How does a binder grip a surface made largely of charged side chains and exposed backbone? Polar groups give up water when buried and need well-placed partners in return. That is the problem at this helix-and-loop site on a bacterial C_GCAxxG_C_C family protein. Every structure and binding outcome here is a prediction, and nothing has been measured.

Target: MESRVEQAIERHKRGFNCAQAVACTYCDLAGVSEDVMFRMMEGFGAGMGAMECTCGAVSGAVAVAGMKNSNGRDLANSKGKTYQLSRKITNEFREKNGSTVCKDLKGVETKQVLRSCDGCIADAAELVEKILFTQE

Starting nanobody: QVQLQESGGGLVQAGGSLRLSCAASGSTSSLVAMGWYRQAPGKQRELVAHSFIGGITIYADSVKGRFTISRDNAKNTVYLQMNSLKPEDTAVYYCNARDNGEYYSRKDYWGQGTQVTVSS

Predicted structure:
């Protein structure tokens, strides 16, 4: 597929938070309307509101993994495979950036930014494409 | 541009120790991480340990508890203390430095590699 990383960055510039920017960019491929994804992911921004939890860009990527891979509520047997995808995303993001935790990435306590917000969005979007939507 | 110089590799018996070092020179002010990857013959390069700014470190599961990464920011040098070495640790060890630049750019710099051989 052609890369959508720049589209995710553009969504962020239009006021989407990090989770919304990543997840909404791939919502069509995940079978979810953009408005539903936008509303659902709003609470995951800023590391779930106070920077203490998971980076919103990572949360958005994991949400796409769930939407793409889940067999739905009527065939509740896909969680193991979905967890494998989520673990690949989170592990590779952590290898690139040192942490998946919002405050670590932004340097709230250390005063040193590990990865900018746009960098986190770009990295997470690349992982969505690599892990969920390509054969390589 | 960033240049990396590794040292400290060699031959050691199983159960022994080695200490690797890697000094960075050049345009080092924007580096956010320095660390080590390794590559055994016929295998892909894999993470061993990385030290990020802010005191954050990550380790491969296979080396946790045996290897310790440390960093001297004044010298732009990273060290890998490798204890309790096993034959499966035999590989070429590559220093890596990571520059996250402006916005969302990223650049990785690599050293030439240093051989570590662990005999049984």

Residues are numbered sequentially along each chain, not by an antibody scheme. The binder's CDR2 lies against the target's Arg94 to Gly98, Asp104, Gln112 and Leu114, while CDR3 reaches Lys96, Asn97, the Leu114 to Ser116 loop and nearby helices. Each variant changes the baseline, meaning the best binder so far.

Computationally, the binder carrying Ile53Arg/Tyr104Gly binds less well than the baseline. Ile53 rests against the target's Gln112 and Leu114, whereas arginine keeps only Gln112. Tyr104 hydrogen-bonds to the target's Glu6, covers Ile9, Asp118 and Ala122, and bonds through its backbone to Arg115. Glycine holds none of these, and although the binder's Tyr103 picks up Ile9, leaving that patch mostly bare is a plausible cost.

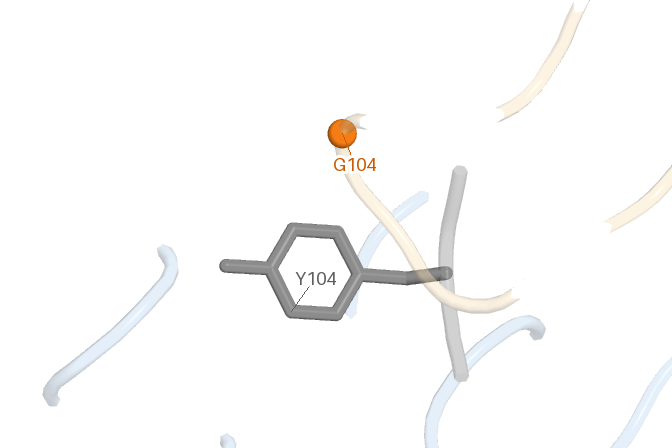
Tyr104Gly, with the old binder laid onto the new pose, shows the old side chain in gray and the new residue in orange, with no target residue (blue in close-ups) near enough to draw. Here and below, any dashes link polar atoms that lie close in one sampled model; the description keeps to bonds found in a majority of the models.

For Arg106Lys, the binding outlook is likely negative. Arg106 forms a salt bridge with the target's Asp123 and hydrogen-bonds to Asn97 and the Lys96 backbone, despite the like charges of Lys96 and Arg115 nearby. The lysine variant cannot be placed reliably. Charge alone seems insufficient, perhaps because arginine's flat guanidinium group can bond in several directions at once.

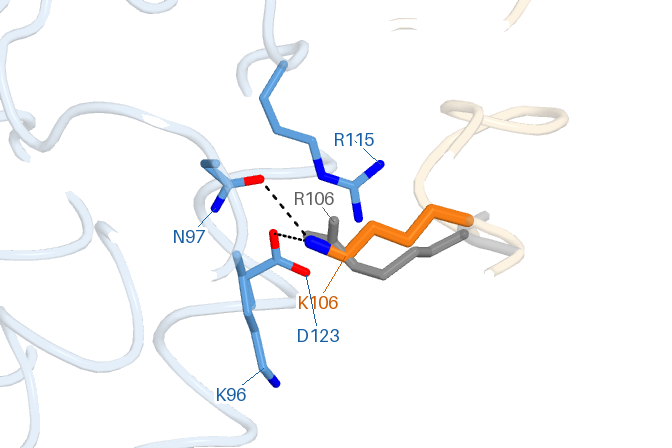
Arg106Lys is shown with the target's Lys96, Asn97, Arg115 and Asp123.

Against the baseline, Arg98Lys/Tyr104Phe loses heavily on predicted affinity. The changes remove the guanidinium that bonds to the target's Lys96 backbone and the hydroxyl available to its Glu6. Both look conservative, yet no dependable binding geometry emerges, and we cannot apportion the blame.

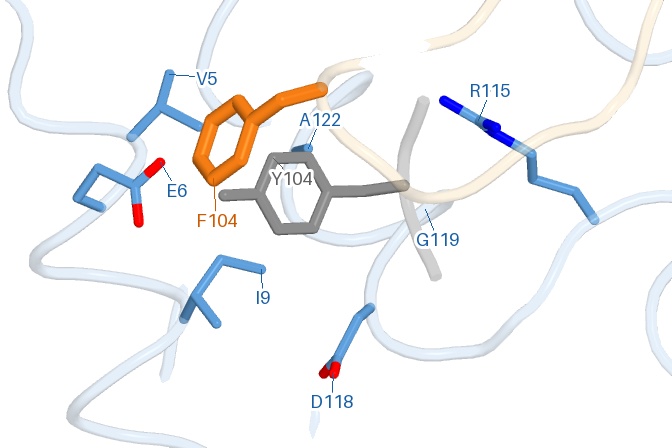
Tyr104Phe, laid onto the earlier pose, appears with target residues including Glu6, Ile9, Asp118 and Ala122.

The binder carrying Phe52Ile is computed to bind far less well. Phe52 lies across the target's Lys96, Asn97, Gly98 and Leu114, and with isoleucine the binder's position becomes uncertain. Glycine leaves backbone exposed, and a flat ring probably covers it better than a short, branched chain.

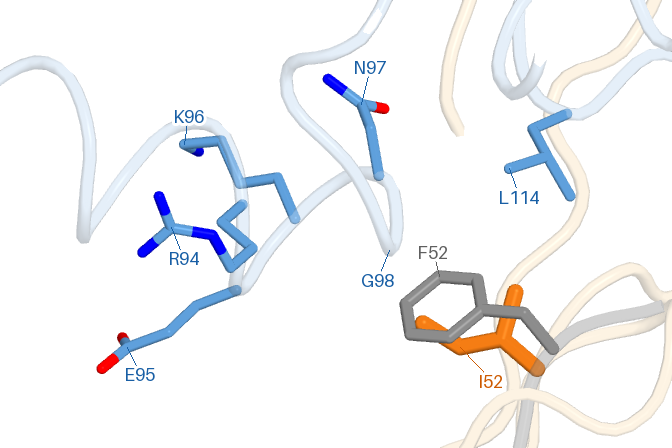
Phe52Ile is shown with the target's Arg94 to Gly98 and Leu114.

With Ile53Arg/Ile56Ala, the outlook for binding is strongly negative. Ile56 touches the target's Gly98 and Asp104, while Ile53 meets Gln112 and Leu114. The variant yields no trustworthy pose. Since Arg53 earlier allowed one, shortening residue 56 may be the further burden, though it is not tested alone.

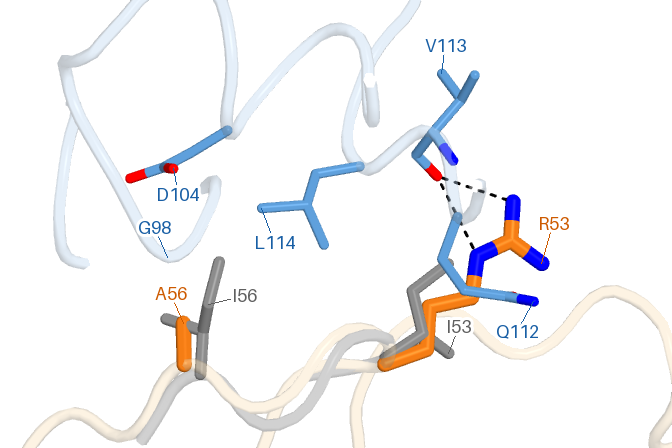
Ile53Arg/Ile56Ala appears with the target's Gly98, Asp104 and Gln112 to Leu114.

Phe52Leu/Arg106Thr falls far behind the baseline in predicted affinity, and its placement is unresolved. Leucine lacks the ring that covers the target's Gly98, and threonine is neutral and too short to replace the bridge to Asp123. Either could account for the loss.

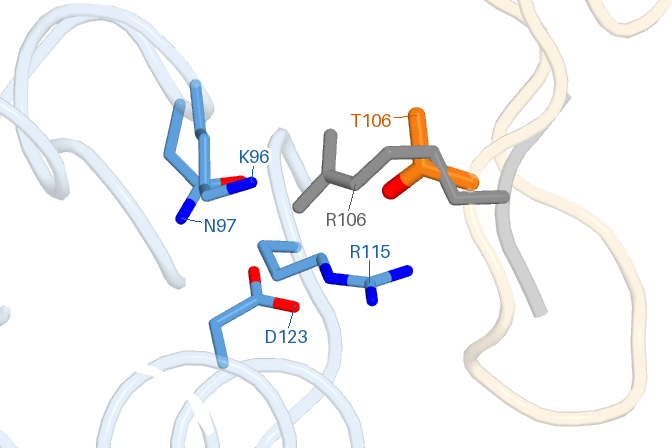
Arg106Thr, laid onto the earlier pose, is shown with the target's Lys96, Asn97, Arg115 and Asp123.

Computationally, the binder carrying Tyr103Gln binds better, and it becomes the baseline. Both residues hydrogen-bond through their backbone to the target's Ser116, so the contacts do not explain the gain. A flexible polar side chain may simply suit these polar surroundings.

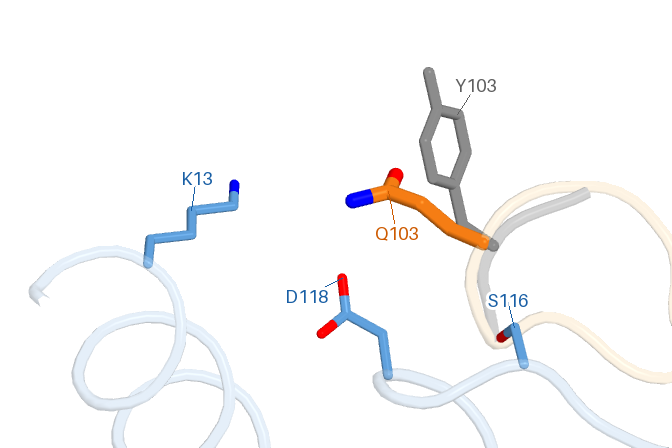
Tyr103Gln appears with the target's Lys13, Ser116 and Asp118.

For Ile53Met/Arg98Leu, the binding outlook is likely negative. Methionine keeps the target's Gln112 but leaves Leu114. In this baseline Arg98 bonds to the backbone of the target's Glu95 and Lys96, whereas leucine, with no side-chain donor, only grazes Lys96. The binder's Arg106 also loses its bridge to Asp123 and replaces the binder's Asn100 against the target's Arg115, suggesting that the disturbance spreads through CDR3.

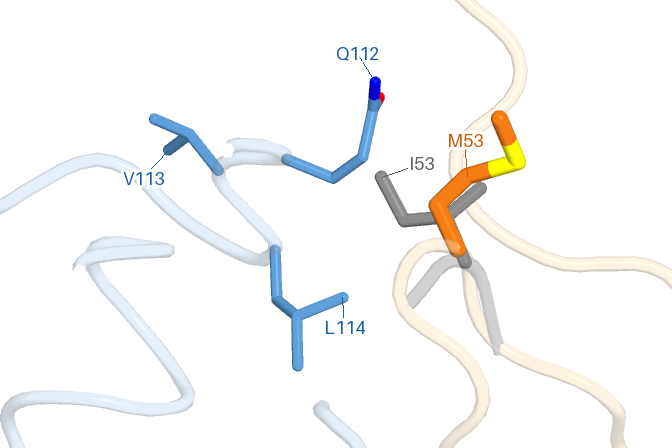
Ile53Met is shown with the target's Gln112, Val113 and Leu114.

Against the baseline, Phe52Met/Arg98Lys loses by a wide margin on predicted affinity. Methionine retains the target's Asn97, Gly98 and Leu114 but not Lys96. Lys98 leans on the target's Lys96 without making arginine's backbone bonds. The binder's Ile56 slips off Gly98, and Arg106 again loses Asp123. Preserving greasiness and charge appears to be a poor substitute for preserving shape.

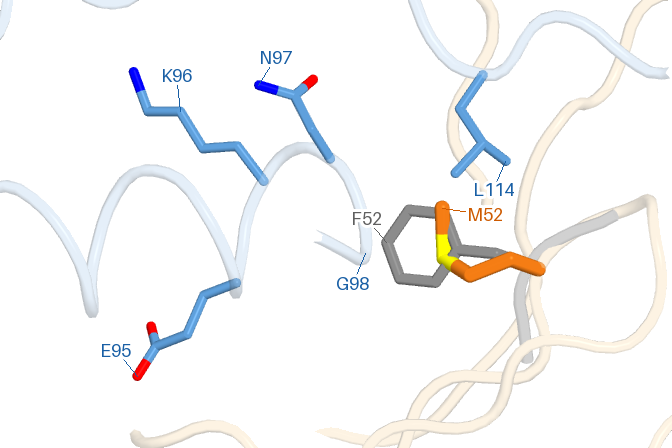
Phe52Met appears with the target's Glu95 to Gly98 and Leu114.

The binder carrying Tyr104Ser/Arg106Phe is computed to bind much less well, with no convincing pose. Serine offers little surface to the target's Asp118 and Ala122, and phenylalanine can neither pair with Asp123 nor hydrogen-bond to Asn97. The result fits the earlier arginine replacements, so it says little about serine itself.

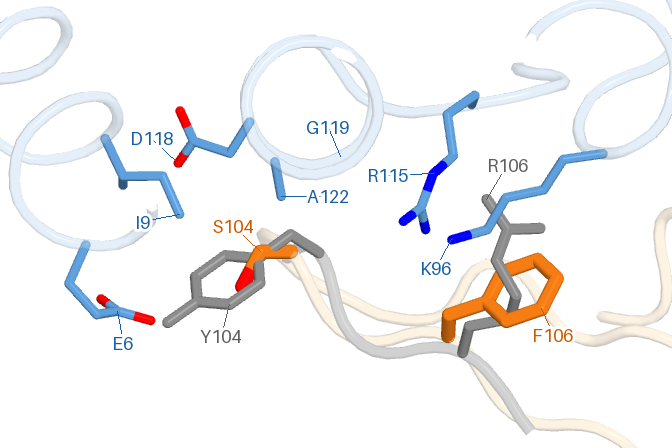
Tyr104Ser/Arg106Phe is shown with target residues including Glu6, Lys96, Arg115, Asp118 and Ala122.

With Phe52Trp/Tyr104Thr, the binding outlook is likely positive, and both changes join the baseline. Tryptophan covers the same target residues as phenylalanine with a broader ring. Threonine gives up the target's Glu6 and Ile9 but keeps Asp118, Ala122 and the backbone bond to Arg115, so tyrosine's long reach is dispensable here. The binder's Asn100 gains a bond to Asn97, and Gln103 a backbone-to-backbone bond with Gly119, while Ile56 leaves Gly98 and Arg106 releases the Lys96 backbone. CDR3 may be seating better, but neither change can take sole credit.

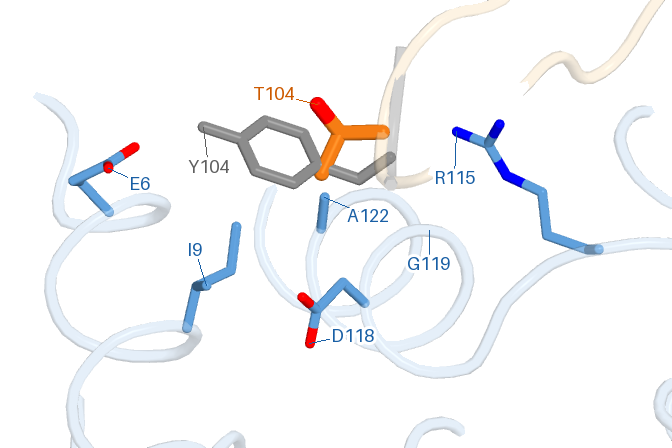
Tyr104Thr appears with the target's Glu6, Ile9, Arg115, Asp118, Gly119 and Ala122.

Ile53Gln/Ile58Leu beats the baseline on predicted affinity, and both changes are carried forward. Glutamine touches the target's Gln112 but not Leu114, and leucine meets Arg94 and Gly98 just as isoleucine does. No new contact explains the gain. It does show that losing Leu114 from position 53, as Arg53 and Met53 also do, need not be costly.

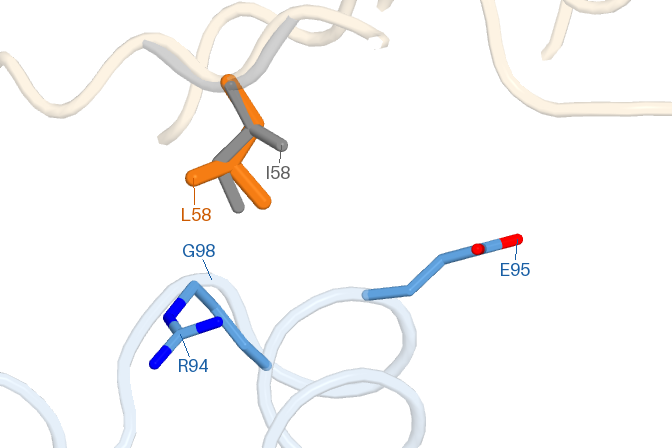
Ile58Leu is shown with the target's Arg94, Glu95 and Gly98.

Computationally, the binder carrying Asn100Asp binds far less well. Asn100 hydrogen-bonds to the target's Asn97 and Leu114 backbone, and both rests against and bonds to Arg115. Aspartate merely brushes Leu114 and Arg115. It is nearly the same shape but lacks the amide NH2, which probably matters more than any attraction to arginine. The binder's Gln53 and Arg106 find new bonds to target backbone, but its links to Gly119 and Asp123 disappear.

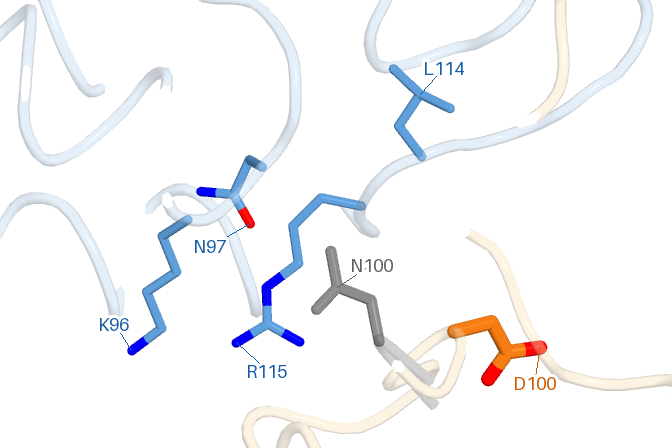
Asn100Asp appears with the target's Lys96, Asn97, Leu114 and Arg115.

For Ile56Tyr, the outlook for binding is strongly negative. Isoleucine sits against the target's Asp104, while tyrosine lies on Arg94 and Gly98 instead. The binder's framework residues Tyr37 and Leu47 lose their hold on Glu95, and Trp52 loses Leu114. Despite new contacts from the binder's Val32, Leu58 and Arg106, the bulky ring seems to push the interface out of register.

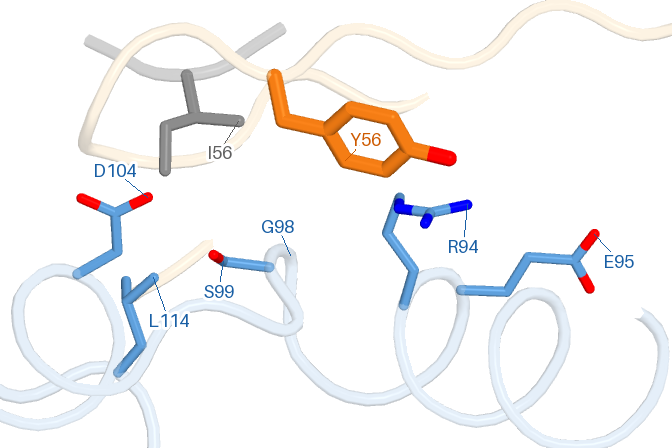
Ile56Tyr is shown with target residues including Arg94, Glu95, Gly98 and Asp104.

Against the baseline, Arg98Tyr/Asn100Ile loses badly on predicted affinity. Tyrosine scarcely reaches the target's Glu95 and Lys96, and isoleucine only skims Val113 to Arg115, so the hydrogen bonds of both original residues vanish. The links to the target's Gly119 and Asp123 go too. Bulk apparently cannot replace well-aimed donors here.

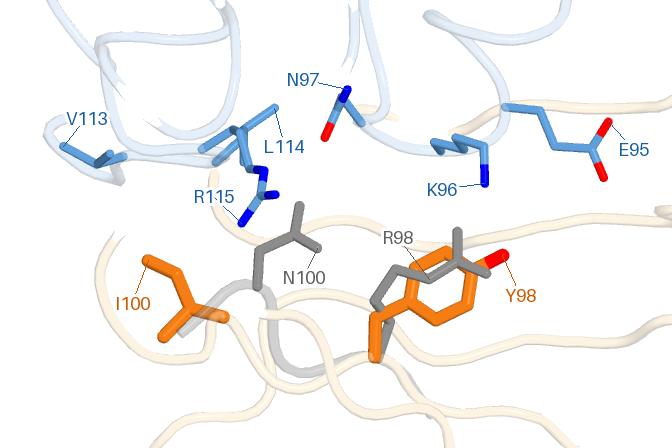
Arg98Tyr/Asn100Ile appears with the target's Glu95 to Asn97 and Val113 to Arg115.

The best design overall carries Phe52Trp/Ile53Gln/Ile58Leu/Tyr103Gln/Tyr104Thr. It is predicted to bind far better than the starting nanobody, with a confidently modelled interface.

Final nanobody: QVQLQESGGGLVQAGGSLRLSCAASGSTSSLVAMGWYRQAPGKQRELVAHSWQGGITLYADSVKGRFTISRDNAKNTVYLQMNSLKPEDTAVYYCNARDNGEQTSRKDYWGQGTQVTVSS

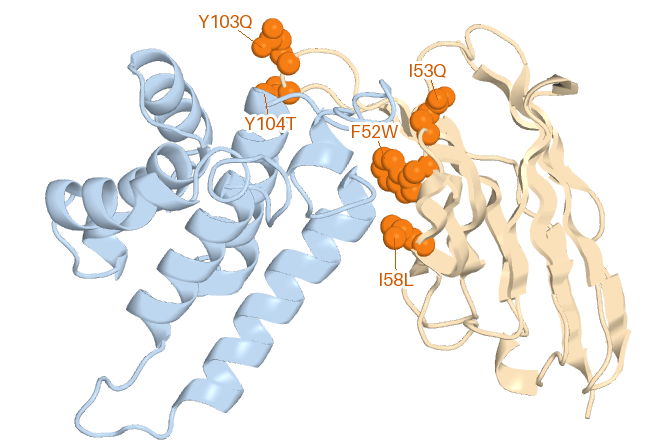
The final complex shows the target in pale blue, the binder in pale orange and the changed side chains as orange spheres.

What, then, does this target want? The predictions favor a broad aromatic ring at binder position 52, over the target's Lys96 to Gly98 and Leu114, flanked by medium aliphatic side chains at 56 and 58. In CDR3 they favor Arg98 for the target's Glu95 and Lys96 backbone, Asn100 for Asn97 and the Leu114 backbone, and Arg106 for Asp123. Binder residues 103 to 105 bond through their backbone to the target's Arg115, Ser116 and Gly119, with glutamine preferred to tyrosine at 103. Gln53 and Thr104 also fit, although, like Trp52 and Leu58, they are supported only in pairs.

The predictions argue against an aliphatic residue at 52, a bulky ring at 56, an acid at 100, and replacing either arginine, even with lysine, though the evidence at 98 comes only from paired changes. Above all, they favor keeping the CDR3 hydrogen-bond network whole, since changes in one part of it repeatedly coincide with losing the salt bridge to the target's Asp123.